User: The target is an HTH gntR-type domain-containing protein from Actinomycetes, possibly a single domain of it.

Target sequence: MTPQQVCRALRDDIIRGDFVSGQRLTEDTLAERYGVSRVPVREALRTLEAEGFASSRPYAGTFVAELTEAEAADLLEIRALLEPLCASRAATRRSPEQLGRLKELTSLGQAAVRDGRLDELARLNSRFHEVLAEASGSALLAQLITQLSWKIAWVYAVELPRRAEDSWDEHEQICAALEAGDAERAHTVVAEHIAHAASAYRLRQRGGADG

Starting minibinder: SDEDDEKLAAGLDGPGDYLEYPNPGNMFASDAIIVLKDEDGNELLRVTFSELIRMLRRYVERQR

Backbone model:
């Protein structure tokens, strides 16, 4: 496995909960788990630390990070700024192939909702927003969205199915705005989509914390 | 600055531009340092994440 492959595998394991917040991550344990030497593991840990999934403590080692309420709020606010910008740009910059991929992802997500295949929804959702950011024609926006999507997927892993049907209907509306080349409509629909997701997150946190 | 806002706007259209995070840790913390580089590796912009977000807000407002 390359360092990039180790990084992806460890990130997925953290998001899935195989490693919990505050858990110690040792190079030897991870090297054994992924069947690699410590070198690619060390590189993967540096990348995950930069992404905010891991943190190092002097003389204590590397640990799975904690995502605070303030950090989650900041991430949701940043998403609300960036993703509508991506959508408005994509309305006039997307290729027919990119629009086709967005429509295909929407169909797959709607089918996964109907069939109760909830474990696929987070991946499909992340891929939709990544393709949307790519369609904006900006490598900068695509990089920002990719990094943000991974942390948001971590926050929403348990809660995503609760909004699944509405969320995937909203993805269909996004595709329609892009097909029409309507930048203002694309911006508005995505802004509302992100606002619905943020509201759902805030309500879960208030209820989940038992007030 | 106006010059930094123009660099960000150009970076949004630059297919070779990329972000670098010289300070490891939570890269989305408001005080995290973000470096925008061109495809040759030249530093174009160095800002905190909170500054980047304020600049993006101004960019969005100008599009309207």

Advisor: The structures and the effects of each mutation described here are inferred by computation rather than measured.

User: Is predicted binding lower or higher after K7A and F49W?

Advisor: Higher, so this variant becomes the incumbent. In the binder's second helix, Phe49 rests against the target's Ile78. Tryptophan keeps that contact and reaches Leu144 and Leu148, while binder Ile53 picks up target Asp74. Position 7, in the first helix, stays clear of the target. A larger ring filling a hydrophobic patch is the likelier explanation, though neither mutation is tested alone.

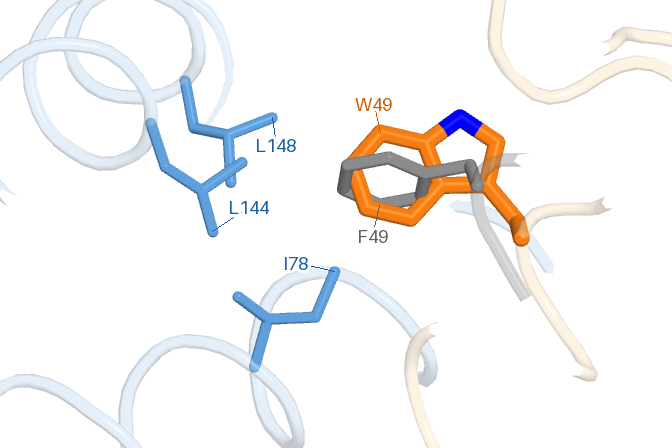
F49W beside target Ile78, Leu144 and Leu148, with the old side chain gray, the new one orange and the target's residues blue. Dashes in these pictures mark polar contacts in a single prediction; some don't hold up in repeat predictions, and the text doesn't count them.

User: What does Y21T do to binding?

Advisor: It weakens predicted binding and is dropped. Tyr21, in a binder loop, lies against the target's Gln147, whereas threonine hydrogen-bonds to it. Binder Leu19 also gains contact with target Gln143, but these additions apparently cannot replace the broad surface of the ring.

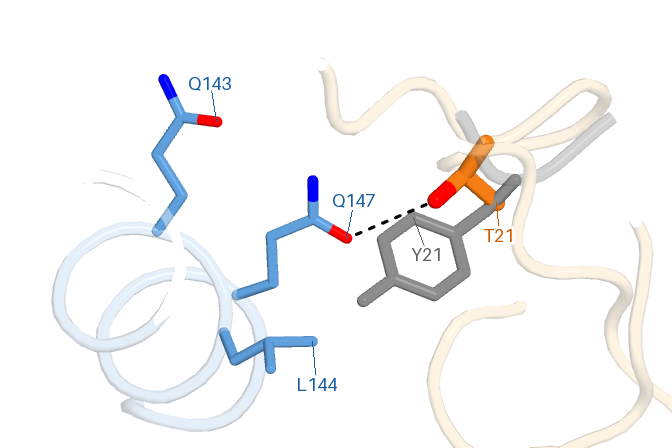
Y21T with target Gln143, Leu144 and Gln147.

User: Is a variant with L19D, I53A and L56M better than the incumbent, worse or the same?

Advisor: Far worse in the prediction, with no reliable placement on the target. In the incumbent, Leu19 on the first strand covers the target's Leu140 and Leu144, and its backbone hydrogen-bonds to Gln143. On the second helix, Ile53 meets target Asp74 and Ile78, and Leu56 meets Leu82. Putting a charge against leucines and trimming Ile53 could both be costly, but their effects cannot be separated.

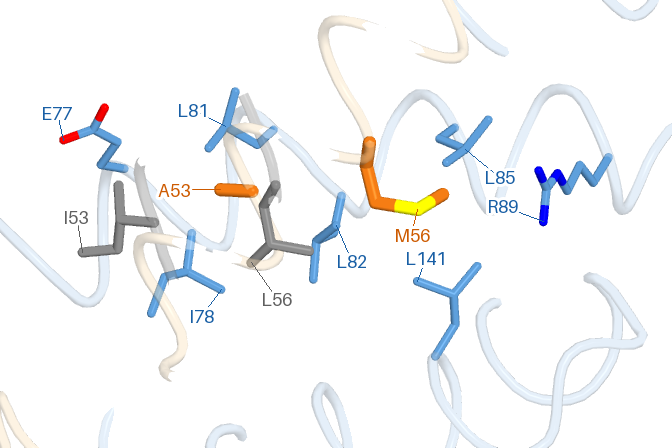
I53A and L56M overlaid on the incumbent's pose, near target Ile78, Leu81 and Leu82.

User: Where does the combination of Y18N, P24M and Y59Q fall: stronger binder, weaker binder or no change?

Advisor: A much weaker predicted binder, again without a trustworthy pose. Before the changes, Tyr18 on the first strand grazes the target's Leu140 and Gln143, and loop residue Pro24 has no lasting contact. Tyr59 on the second helix leans on target Leu85 and hydrogen-bonds to Arg89. Losing two rings and a loop-stiffening proline might disturb the fold as well as the interface.

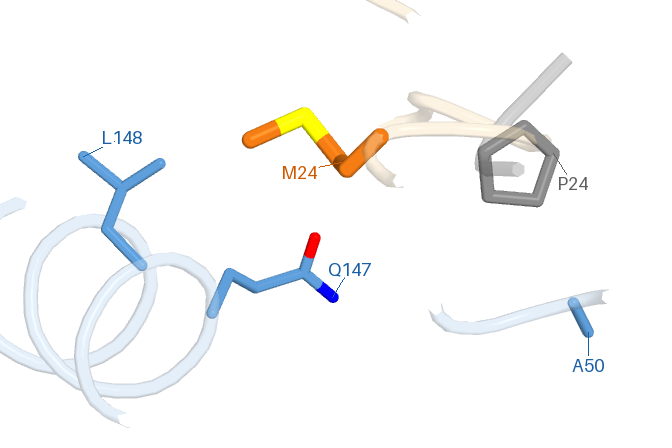
P24M superimposed on the incumbent's pose, with target Ala50, Gln147 and Leu148.

User: Would G11A and I53V disrupt binding?

Advisor: No, predicted binding looks about the same, and the incumbent stays. Position 11 in the first helix only brushes the target's Ser138 and Leu140 with either residue. Val53 keeps target Ile78 but lets go of Asp74, and binder Phe28 loses target Leu75. Those lost contacts seem dispensable here.

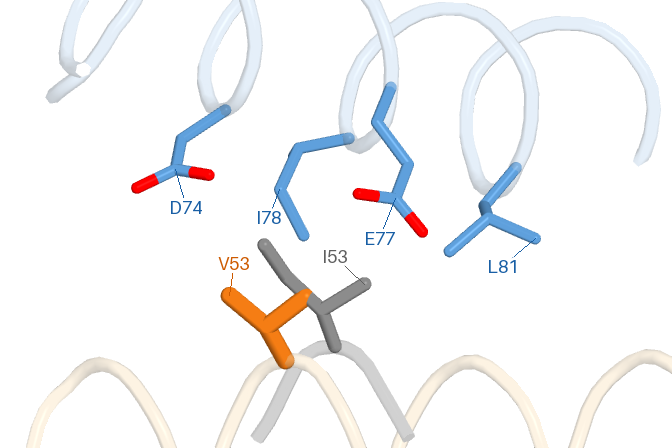
I53V with target Asp74, Glu77, Ile78 and Leu81.

User: Does the variant with L19G and F28L outperform the incumbent?

Advisor: No, it is predicted to underperform badly. Glycine gives up all of Leu19's hold on the target's Leu140, Leu144 and Gln143. Loop residue Phe28 sits against target Glu71, Leu75 and Leu148, while leucine only skims Glu71. The binder shifts, with its Tyr21 moving from target Gln147 to Gln143 and its Val60 leaving Leu81. Shrinking both hydrophobic anchors probably unseats it.

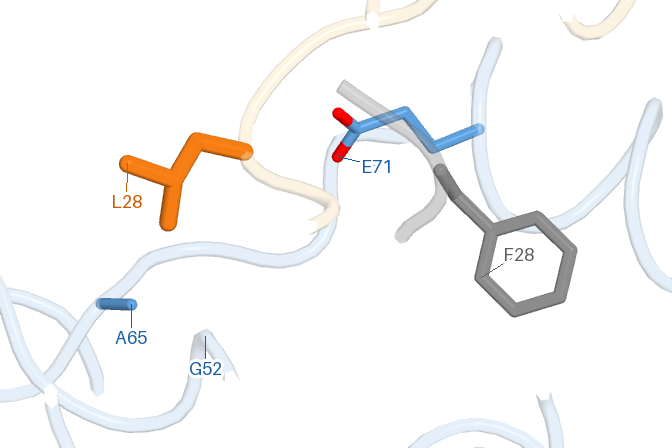
F28L near target Gly52, Ala65 and Glu71, with the old binder laid onto the new pose.

User: Do L8N, L12V and Y18M raise or lower binding?

Advisor: They lower it sharply in the prediction, and no dependable pose emerges. Leu12, in the first helix, normally nestles against the target's Leu140 and Leu141, with backbone hydrogen bonds to Arg89 and Ser138. Leu8 and Tyr18 contact the target only lightly. Asparagine and valine both suit a helix less well than leucine, so this corner may loosen, though no one mutation can be blamed.

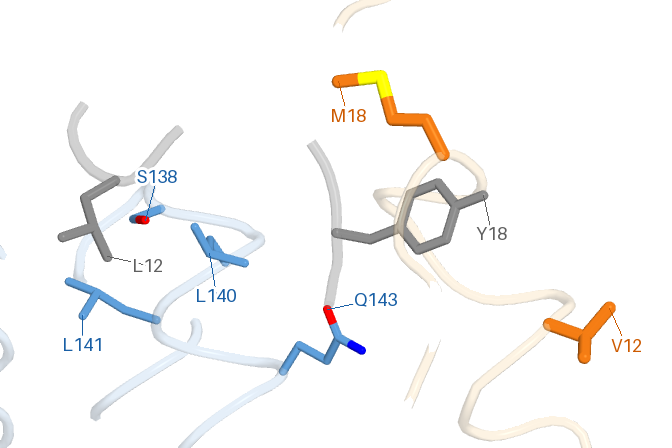
L12V and Y18M placed on the incumbent's pose, with target Ser138, Leu140, Leu141 and Gln143.

User: What effect does L56A have?

Advisor: It weakens predicted binding. Leu56 extends from the second helix to the target's Leu82, whereas alanine hardly reaches Ile78, Leu81 or Leu82. Binder Leu19 gains contact with target Gln143, but the short side chain probably leaves a hydrophobic hollow underfilled.

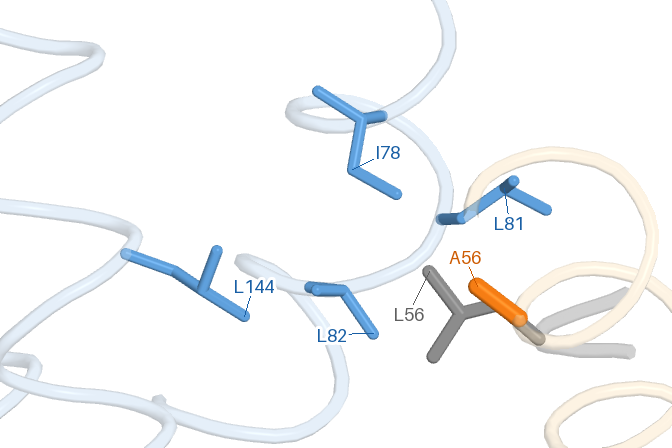
L56A with target Ile78, Leu81, Leu82 and Leu144.

User: With D17N, Y21R and L56M, is the binder better, worse or the same?

Advisor: Worse, by the prediction, despite new contacts. Loop residue 17 goes from grazing the target's Leu140 to a backbone hydrogen bond with Gln143. Arg21 trades the tyrosine's contact with target Gln147 for a hydrogen bond to the Ala50 backbone. Met56 adds target Ile78 and Leu81 to Leu82, while binder Phe28 loses target Leu148. The losses around the two aromatic positions may outweigh the gains, but methionine's own effect is unknown.

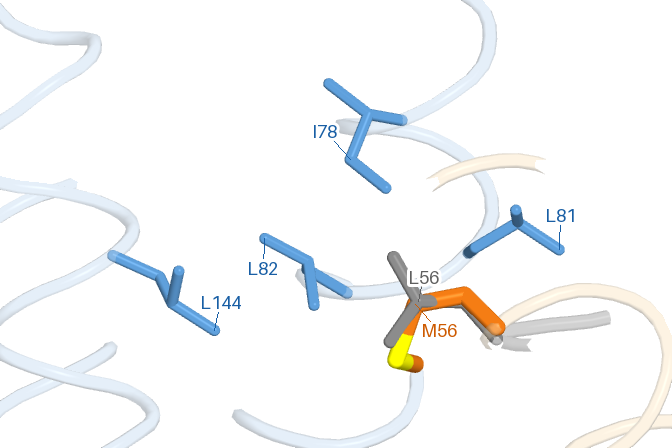
L56M among target Ile78, Leu81, Leu82 and Leu144.

User: Would you sort L12I, G14S and D17A together as stronger, weaker or no change?

Advisor: A stronger predicted binder, and the new incumbent. Ile12 retains the target's Leu141 and the backbone bond to Ser138, but loses Leu140 and Arg89. Binder Tyr59 also loses its hydrogen bond to Arg89. In the loop, position 14 remains out of contact, and Ala17 brushes target Leu140 as aspartate did. The contacts do not explain the gain. Removing a charge beside a leucine might help, but that is untested alone.

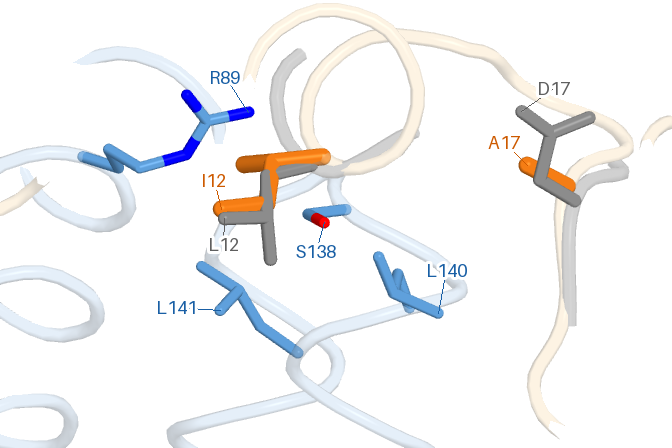
L12I and D17A with target Arg89, Ser138, Leu140 and Leu141.

User: Is binding disrupted by D13S, L19M and A29L?

Advisor: Yes, severely, according to the prediction. Serine removes the salt bridge from Asp13, in the first helix, to the target's Arg89. Met19 keeps the backbone bond to Gln143 and contact with Leu144, but exchanges Leu140 for Gln147. Loop residue 29, previously out of contact, now just reaches target Glu71 and Leu148. The lost charge pair and the lost hold on Leu140 are both plausible causes.

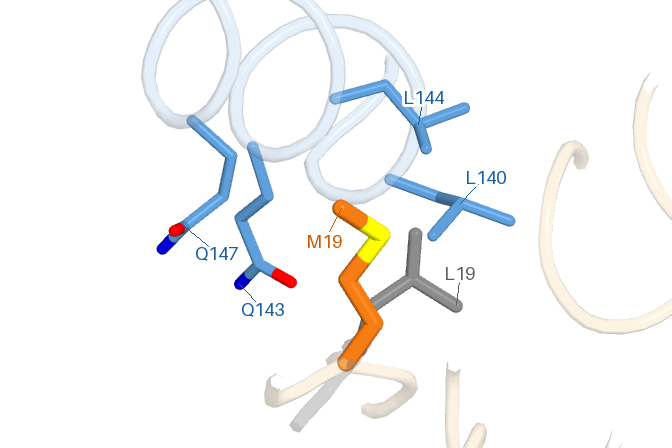
L19M with target Leu140, Gln143, Leu144 and Gln147.

User: Does I34V outperform the incumbent?

Advisor: Yes, it is predicted to, and it becomes the incumbent. Position 34, on the second strand, has no stable target contact before or after. However, binder Met27 now settles against the target's Ala50 and forms a backbone-to-backbone hydrogen bond with it, while binder Phe28 trades target Glu71 for Gln147. The smaller side chain may adjust the binder's own packing enough to reseat that loop.

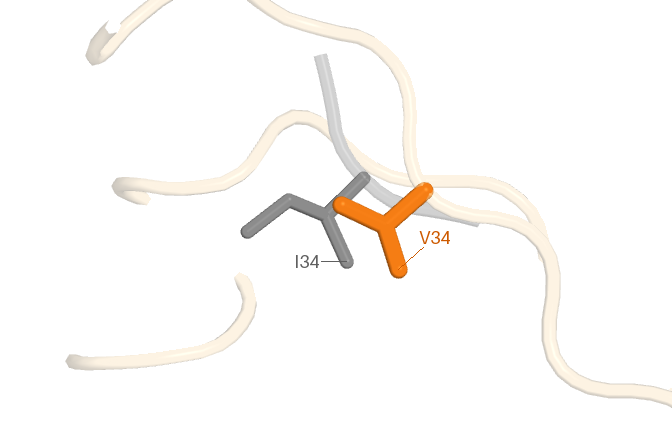
I34V, with no target residue close enough to be drawn.

User: Is binding lower or higher after Y21I?

Advisor: Lower in the prediction. In this incumbent, Tyr21 both lies against the target's Gln147 and hydrogen-bonds to it, and isoleucine keeps only the packing. The loop also rearranges: Met27 leaves target Ala50 for Leu148, and Phe28 leaves Gln147 for Glu71 and Asp74. Since threonine also falls short, tyrosine's large ring with a polar tip seems to suit this spot.

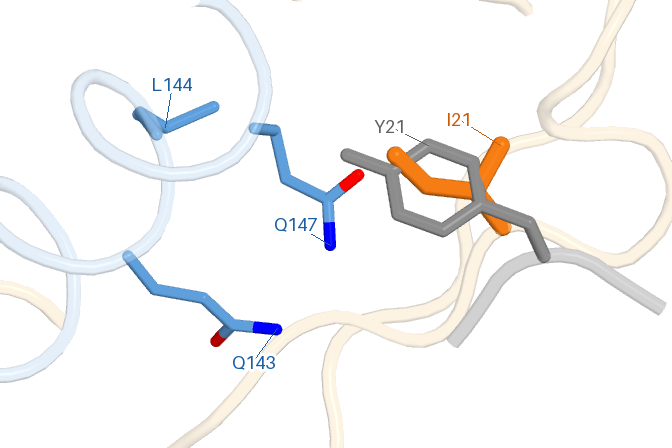
Y21I beside target Gln143, Leu144 and Gln147.

User: What do G25A, I53L and L56V do to binding?

Advisor: They greatly weaken predicted binding. Leu53 still meets the target's Ile78, and Val56 adds Leu81 to Leu82. In the loop, Ala25 loses glycine's light contact with target Glu49 and Ala50, Met27 comes away from Ala50, and Phe28 gains target Lys151. The loop may need glycine's flexibility, or valine may fit the helix poorly; this variant cannot distinguish the two.

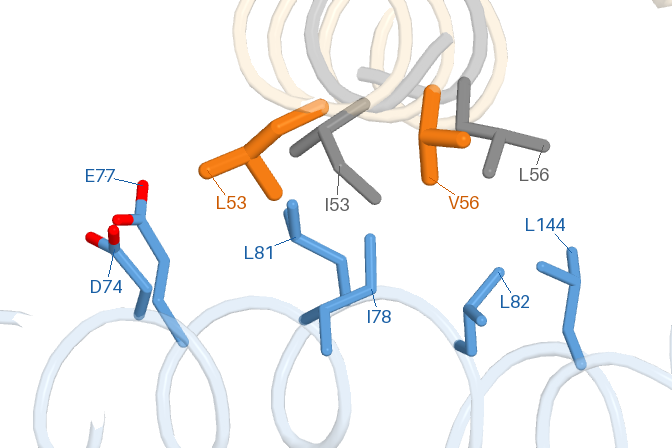
L56V and I53L near target Ile78, Leu81 and Leu82.

User: Is the variant with I12S and Y18S better, worse or the same?

Advisor: Far worse, as predicted. Ser12 keeps the backbone bond to the target's Ser138 but touches Leu140 instead of Leu141. Ser18 loses tyrosine's slight contact with Leu140 and still skims Gln143. Binder Met27 loses target Ala50, and gains along the second helix, including Tyr59's bond to target Arg89, do not compensate. Small polar residues probably cover this leucine patch poorly or support the fold less well.

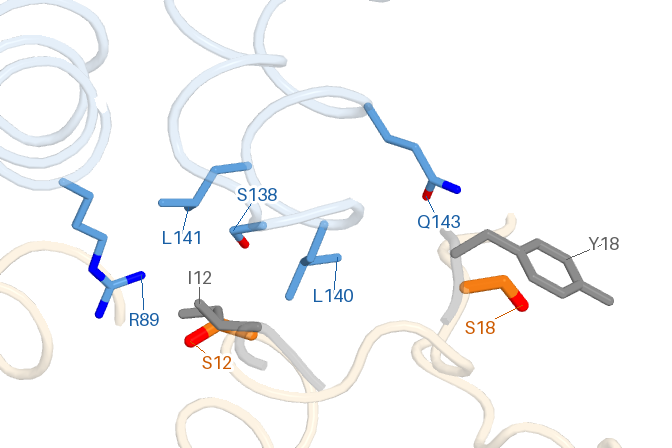
I12S and Y18S near target Ser138, Leu140, Leu141 and Gln143.

User: Which bin does L19N belong in: stronger, weaker or no change?

Advisor: Much weaker in predicted binding. Asparagine keeps the target's Leu140 and the backbone bond to Gln143, and even adds a hydrogen bond to Gln143. However, it loses Leu144, as does binder Trp49, and binder Met27 loses target Ala50. This lone mutation suggests that a polar bond cannot replace leucine's hydrophobic fit.

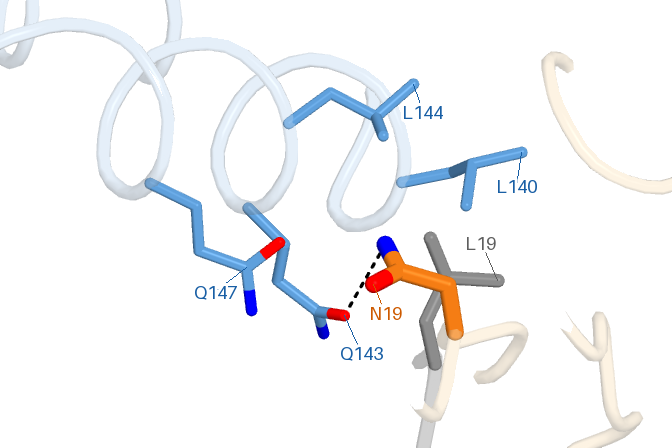
L19N with target Leu140, Gln143, Leu144 and Gln147.

User: Which design comes out best overall?

Advisor: The one carrying K7A, L12I, G14S, D17A, I34V and F49W. It is predicted to bind far better than the start, with a confidently modelled interface.

Its sequence: SDEDDEALAAGIDSPGAYLEYPNPGNMFASDAIVVLKDEDGNELLRVTWSELIRMLRRYVERQR

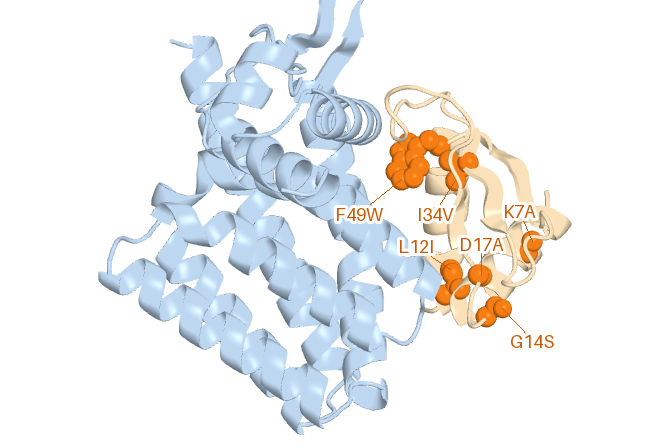
The final complex, with the target pale blue, the binder pale orange and the side chains that differ from the start as orange spheres.

User: What does this target want from a binder?

Advisor: The predictions favor close hydrophobic coverage of its leucine-rich helices. Leucine at binder position 19 covers target Leu140 and Leu144, and every variant replacing it fares far worse, even with methionine. Trp49 spans target Ile78, Leu144 and Leu148, and Leu56 reaches Leu82. Binder Ile12 covers target Leu141, and Ile53 covers Ile78, where valine appears tolerable. Binder Leu36, Tyr59 and Val60 complete the surface against target Leu140, Leu85 and Leu81, respectively.

Around that surface, the predictions favor tyrosine at 21 against target Gln147, and a loop that seats Met27 on Ala50 and Phe28 on Gln147 and Leu148, apparently helped by valine at 34. The best design also keeps salt bridges from binder Asp13 to target Arg89 and from binder Arg57 to target Glu77, though neither is tested alone.

The predictions argue against a polar residue at 19, alanine at 56 and smaller side chains at 21, and against giving up hydrophobic fit just to gain a hydrogen bond.